The target is a DNA-binding protein from Bacillales.

Target sequence: MKEIDKYMFLQEAAIRWGIPYETVKNKVKPSLVKEEQINSMIKRGLIKYFEPPRDPNRIYKRDQKTWLVSIDAMHEWFGEPKNKE

Starting nanobody, numbered sequentially along the chain: QVQLVESGGGSVQAGGSLRLSCVASGDTNIILVLGWFRQAPGKEREGVAALPKLSRKTYYADSVKGRFTVSLDNAKNTVYLQMNSLKPEDTALYYCAAYVDTPDGDDDEGENVYWGQGTQVTVSA

In silico complex, binder last:
């Protein structure tokens, strides 16, 4: 397994684990998960996001973060995948 | 539910400084982005600064860049706007705003913005 293959986009991870996209997304939603927990996983290198520059006039526009999650993050959240490679 | 209360407005001469504060209360964990807007008489409301809570990166309107600084004291749930080198054209009612996440919204439509009542800033020549 190449190093880059240890990381997935959220929809990719959901398909691989056989769980709904929203269930995976909920692990990084501030309304459902404390900021300190999300930050801890980022600092441990288990998840990462990219956020494009934001226009102050568009504060109310949808969140544009793109998340990558590791196999280790998915194991910590959900255990072993149902949809094996 | 999030409540926002601004303070620190007032009158100052051009070249002066003011620091605005906005205290957030209620369900503050759901805040995604904190921001400052302003509206001068006869003009549309405009965004001044934005601070996504997770990244803590700051974004500014071109008209205030280099003069204004937004910051967050997360322990006090307080966002600040430090306004330096003030100009008469900065005269406006300044609003704190919070864009929040919702449990049942998706990323496309989880838009819920709470506004403070505003604090007046007046800059005289």

All structures and changes in binding here are predictions, not measurements.

## Variant 1

The first replacements in the binder are I30K, D101Q and D108S. I30 in CDR1 rests on target S31. In CDR3, D101 hydrogen-bonds to that serine and forms a salt bridge with target K29, while D108 pairs with target R62.

The modelled interaction gets weaker, with no reliable pose to inspect. Removing acidic partners from basic target loops may contribute.

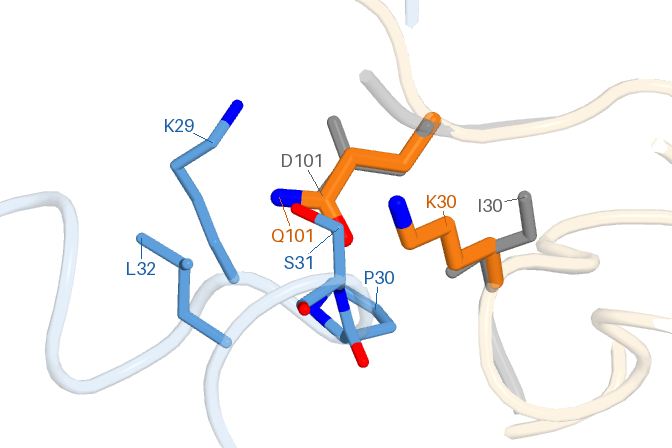
D101Q and I30K on the earlier pose near target K29, P30 and S31, with old side chains gray, new ones orange and target residues blue. In every panel, a dashed line is a polar contact in that particular model; the discussion ignores those that don't recur across predictions.

## Variant 2

N29H and L32F both alter CDR1. N29 hydrogen-bonds to the backbone of target P30 and touches target K34, and L32 lies against the same proline.

This pair weakens the modelled interaction and leaves the placement uncertain. Histidine may not reproduce asparagine's backbone bond.

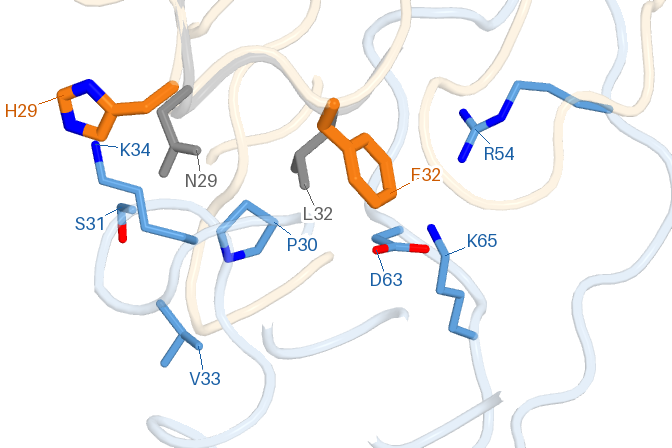
N29H and L32F on the earlier pose, near target P30, S31 and K34.

## Variant 3

Next come A50V and R56W in CDR2, with A97G in CDR3. R56 forms a salt bridge with E35 on a target helix, whereas the alanines only graze the target.

The modelled interaction weakens, and new contacts cannot be assigned. Tryptophan cannot pair with glutamate as arginine does, which is one plausible cost.

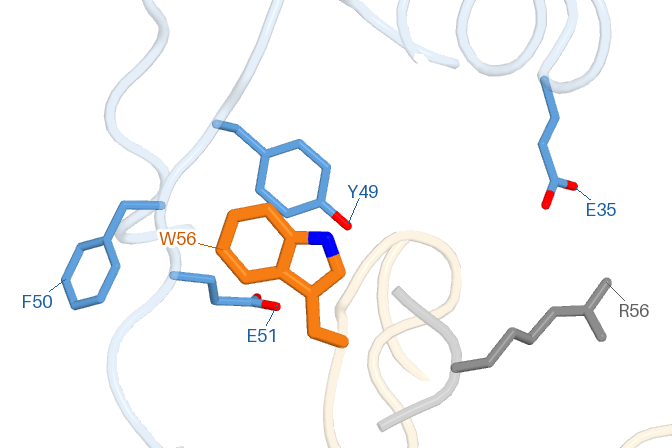
R56W on the earlier pose, near target E35, Y49 and E51.

## Variant 4

This variant combines L34M in CDR1 with G105T and D108G in CDR3. L34 has no lasting target contact, G105 brushes target K29, and D108 pairs with target R62.

The modelled interaction gets much weaker, without a dependable pose. The missing charge or an altered CDR3 shape could be responsible.

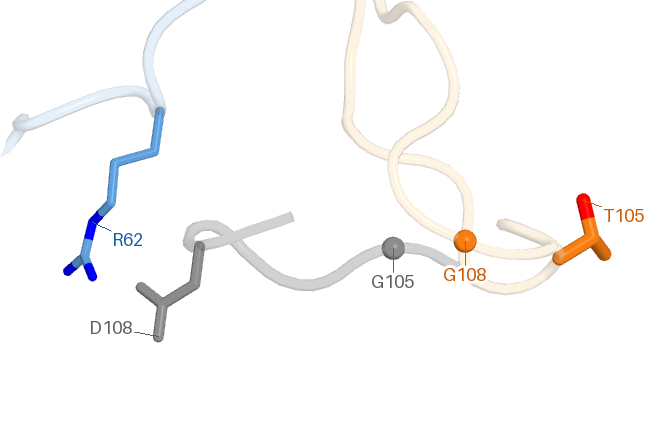
G105T and D108G on the earlier pose, with target R62.

## Variant 5

V33I enlarges a CDR1 residue touching target R54 and I59. L54E replaces a CDR2 leucine nestled among target I38, Y49, K65 and W67.

A large drop in the modelled interaction follows. The pose is unresolved, but putting a carboxylate into that mostly hydrophobic patch is probably costly.

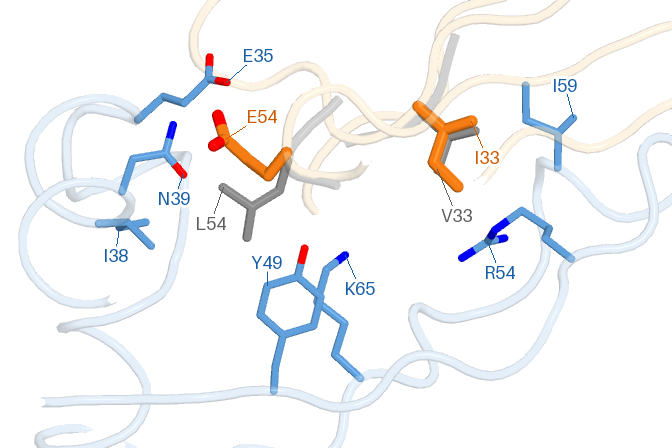
L54E and V33I on the earlier pose, near target I38, Y49, R54 and I59.

## Variant 6

Here I30N, S55P and V113I touch one CDR each. I30 contacts target S31, and V113 contacts target Y60. S55 hydrogen-bonds to target E51 and, through its backbone, to target Y49.

The modelled interaction is weaker, and no trustworthy arrangement emerges. Proline has neither a hydroxyl nor a backbone NH, so it may disrupt those bonds.

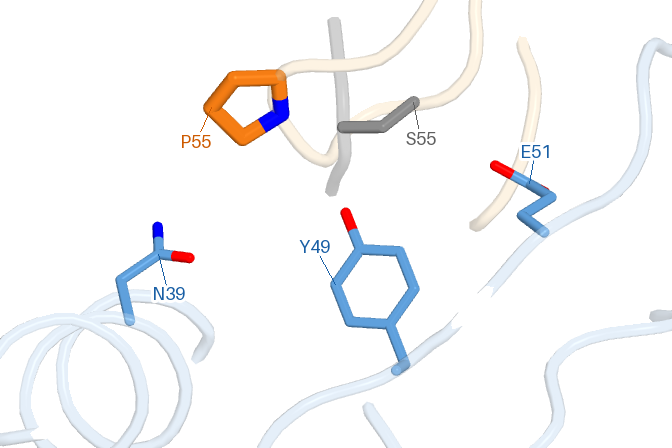
S55P on the earlier pose, near target Y49 and E51.

## Variant 7

L32F is now paired with G105D. L32 sits against target P30, and G105 only skims target K29.

Together they make the modelled interaction much weaker. With no clear pose, contacts cannot explain why, though CDR3 may need glycine's flexibility.

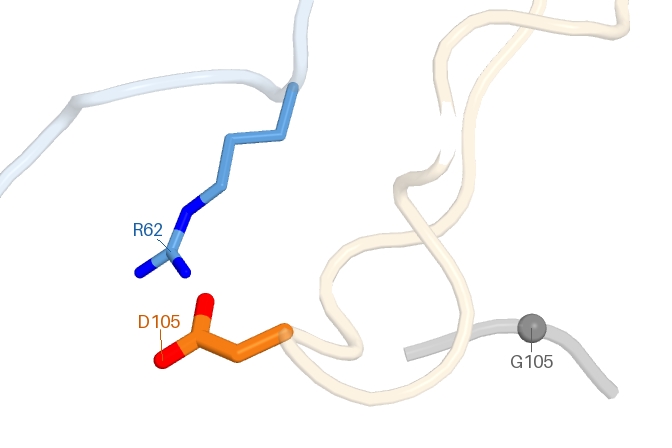
G105D on the earlier pose, with target R62.

## Variant 8

The replacements are L32F, V33Q and D101Y, still on the starting design. L32 touches target P30, V33 touches target R54 and I59, and D101 engages target K29 and S31.

The modelled interaction gets much stronger, making this the best design so far, and all three replacements carry forward. F32 packs against target Y60, R62 and D63, while Q33 lies along target R54. Y101 covers target P30 and S31 and both touches and hydrogen-bonds to target D63.

Elsewhere, binder N29 shifts its bond to the backbone of target S31, binder Y99 gains one to the backbone of target R58, and binder D107 loses its salt bridge with target K25. The new rings plausibly fill the space between the target loops. Since L32F also appears in weaker variants, any benefit it brings seems to depend on the accompanying replacements.

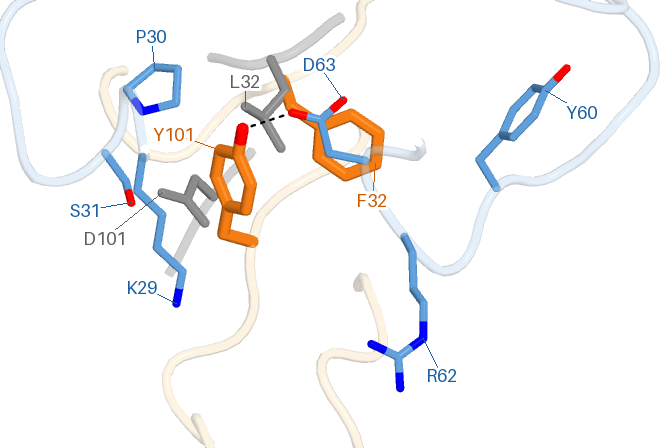
D101Y and L32F among target P30, S31, Y60, R62 and D63.

## Variant 9

P52H and R56K change CDR2, where P52 rests against target E51 and R54, and R56 pairs with target E35.

The modelled interaction becomes much weaker, and the binding geometry is uncertain. Lysine keeps the charge, so arginine's shape or proline's rigidity may matter.

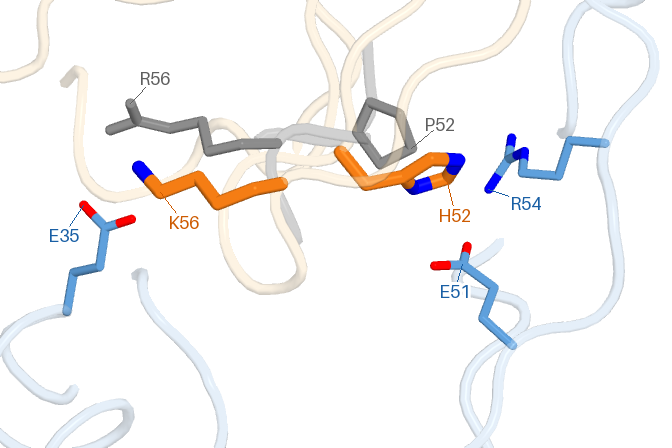
P52H and R56K near target E35, E51 and R54.

## Variant 10

P52R, L54T and S55D also fall in CDR2. P52 contacts target E51 and R54, L54 contacts target E35, Y49, K65 and W67, and S55 hydrogen-bonds to target E51.

The result is a much weaker modelled interaction with no settled pose. Threonine offers less hydrophobic surface, and both new charges could face like charges on the target.

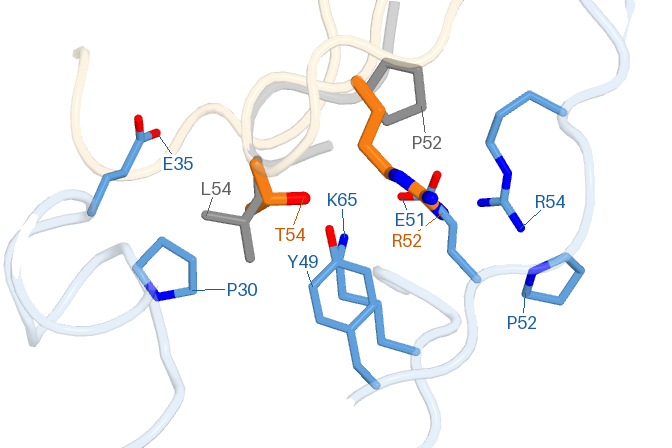
L54T and P52R on the earlier pose, near target Y49, E51, R54 and K65.

## Variant 11

E109T and E111Y remove acids from CDR3. E109 grazes target K61, and E111 has no consistent partner.

The modelled interaction weakens sharply, leaving no credible pose. The old contacts do not explain this, although longer-range attraction to the basic target loop might.

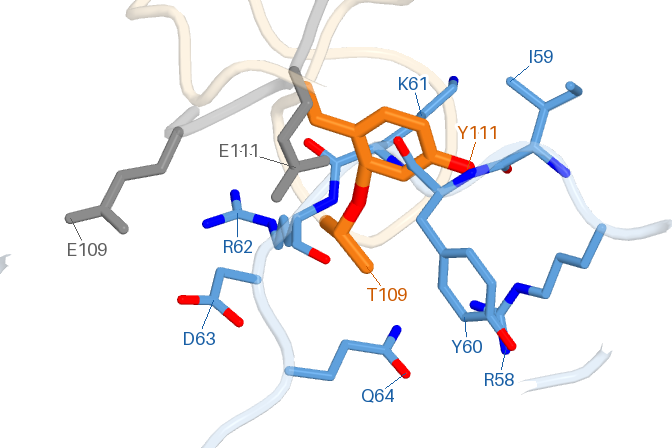
E111Y and E109T on the earlier pose, near target Y60, K61 and R62.

## Variant 12

K53M and S55R return to CDR2. K53 forms a salt bridge with target E35, while S55 touches target Y49 and bonds to target E51.

They leave the modelled interaction much weaker and the docking uncertain. Methionine cannot keep the salt bridge, and arginine may be too bulky for serine's place.

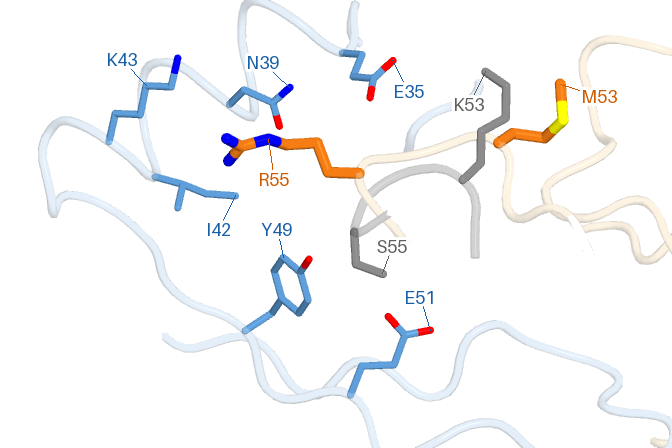
S55R and K53M near target E35, Y49 and E51.

## Variant 13

F32L restores the original leucine, alongside S55N and D108G. F32 lies against target Y60, R62 and D63, S55 bonds to target E51, and D108 now has no regular partner.

The modelled interaction gets much weaker, with no convincing placement. Losing the ring's packing or serine's close fit could each account for it.

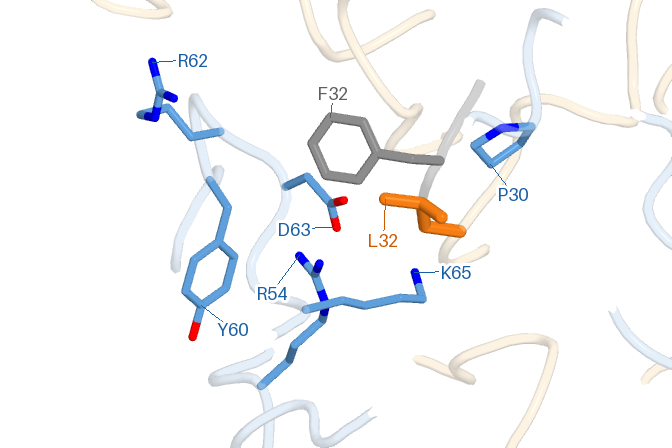
F32L near target Y60, R62 and D63.

## Variant 14

Y101D brings back the original aspartate, together with G105V. Y101 contacts target P30, S31 and D63, while G105 makes no persistent contact.

Here the modelled interaction is much weaker. D101 touches target K29 and bonds through its backbone to target S31, but sits close to the like charge of target D63. V105 finds no stable partner. Binder Q33 gains a bond to target R54, and binder N29 loses its bond to target S31. Repulsion and lost ring packing are likely causes, though valine may also strain the loop.

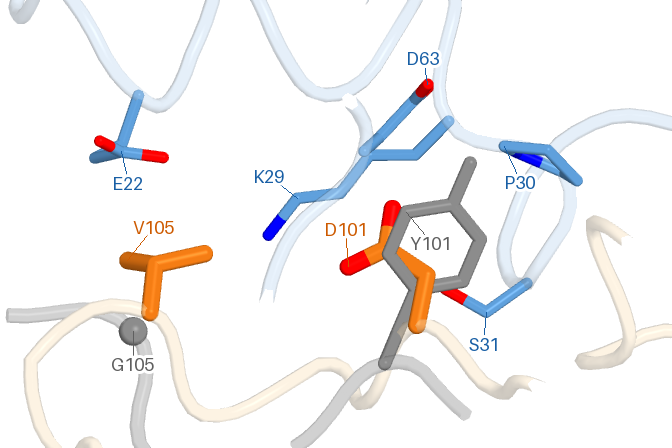
Y101D and G105V near target K29, P30, S31 and D63.

## Variant 15

This variant carries Y59F, Y101I and E109D. Y59 in CDR2 packs against target P53, R54 and P56, Y101 hydrogen-bonds to target D63, and E109 brushes target K61.

Again the modelled interaction falls steeply, and the new contacts are unknown. Isoleucine lacks both the ring and the hydroxyl of Y101, a reasonable suspect among the three changes.

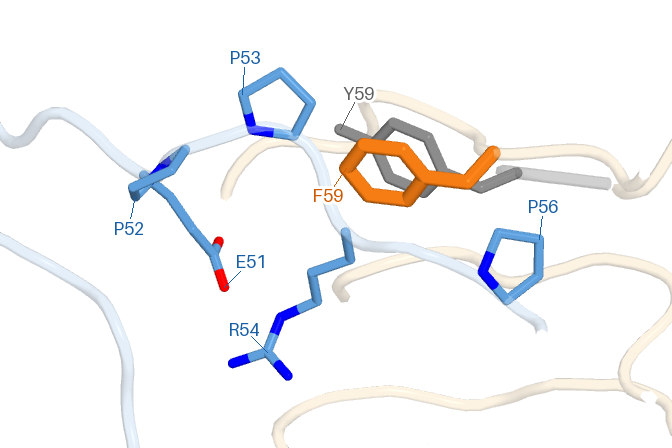
Y59F near target P53, R54 and P56.

## Variant 16

G35Q adds a CDR1 side chain where glycine has no lasting contact. Y99F removes the hydroxyl from a CDR3 tyrosine that packs against target I59 and Y60 and bonds to the backbone of target R58.

The modelled interaction gets stronger, and both replacements are kept. Q35 hydrogen-bonds to the backbone of target P56 and R58 and touches target Y60, while F99 retains the ring packing. Binder Q33 gains a bond to target R54, and binder D106 a salt bridge with target K25. Glutamine appears to take over and extend the hydroxyl's role, though neither replacement is tested alone.

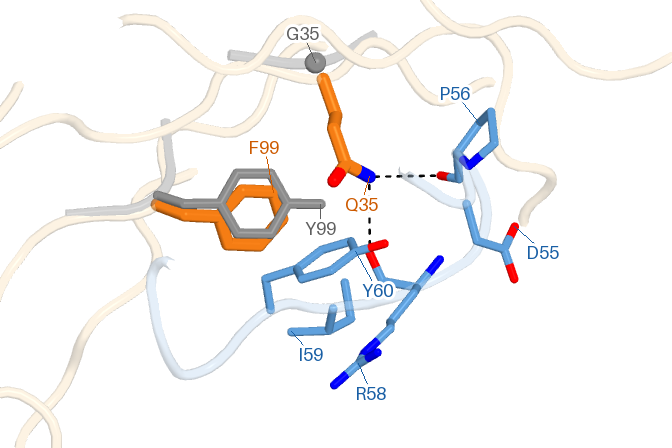
Y99F and G35Q near target P56, R58, I59 and Y60.

## What the target wants

The best design overall is variant 16, carrying L32F, V33Q, G35Q, Y99F and D101Y. Its modelled interaction is much stronger than the starting design's, and its interface is predicted with confidence.

Final sequence: QVQLVESGGGSVQAGGSLRLSCVASGDTNIIFQLQWFRQAPGKEREGVAALPKLSRKTYYADSVKGRFTVSLDNAKNTVYLQMNSLKPEDTALYYCAAFVYTPDGDDDEGENVYWGQGTQVTVSA

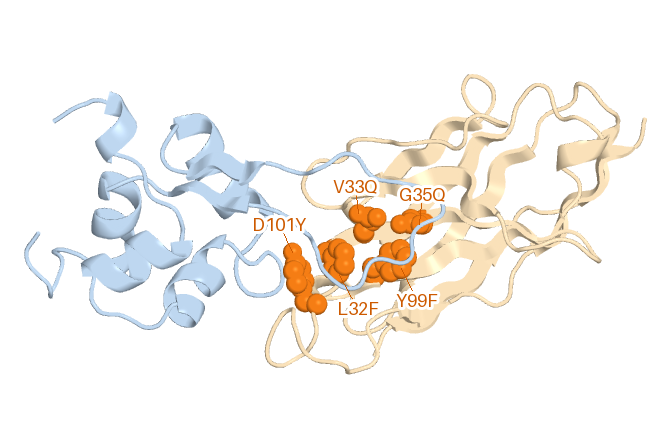
The final complex, with the target pale blue, the binder pale orange and side chains that differ from the start as orange spheres.

The predictions favor aromatic and neutral polar residues along the target loop from P53 to D63. Binder F32, F37, Y59, F99 and W115 supply rings, while Q33, Q35 and N112 supply hydrogen bonds, often to target backbone. Tyrosine suits binder position 101, spanning target P30, S31 and D63.

In CDR2, they favor keeping P52, hydrophobic L54 against target Y49 and W67, small polar S55 beside target E51, and basic K53 and R56 facing target E35. In CDR3, acidic D106 complements target K25.

They disfavor an acid at binder position 101, polar residues at 54, larger side chains or proline at 55, replacing G105, and stripping acids from the CDR3 stretch at 108 to 111. Every variant combines replacements, so each single-position preference remains an inference.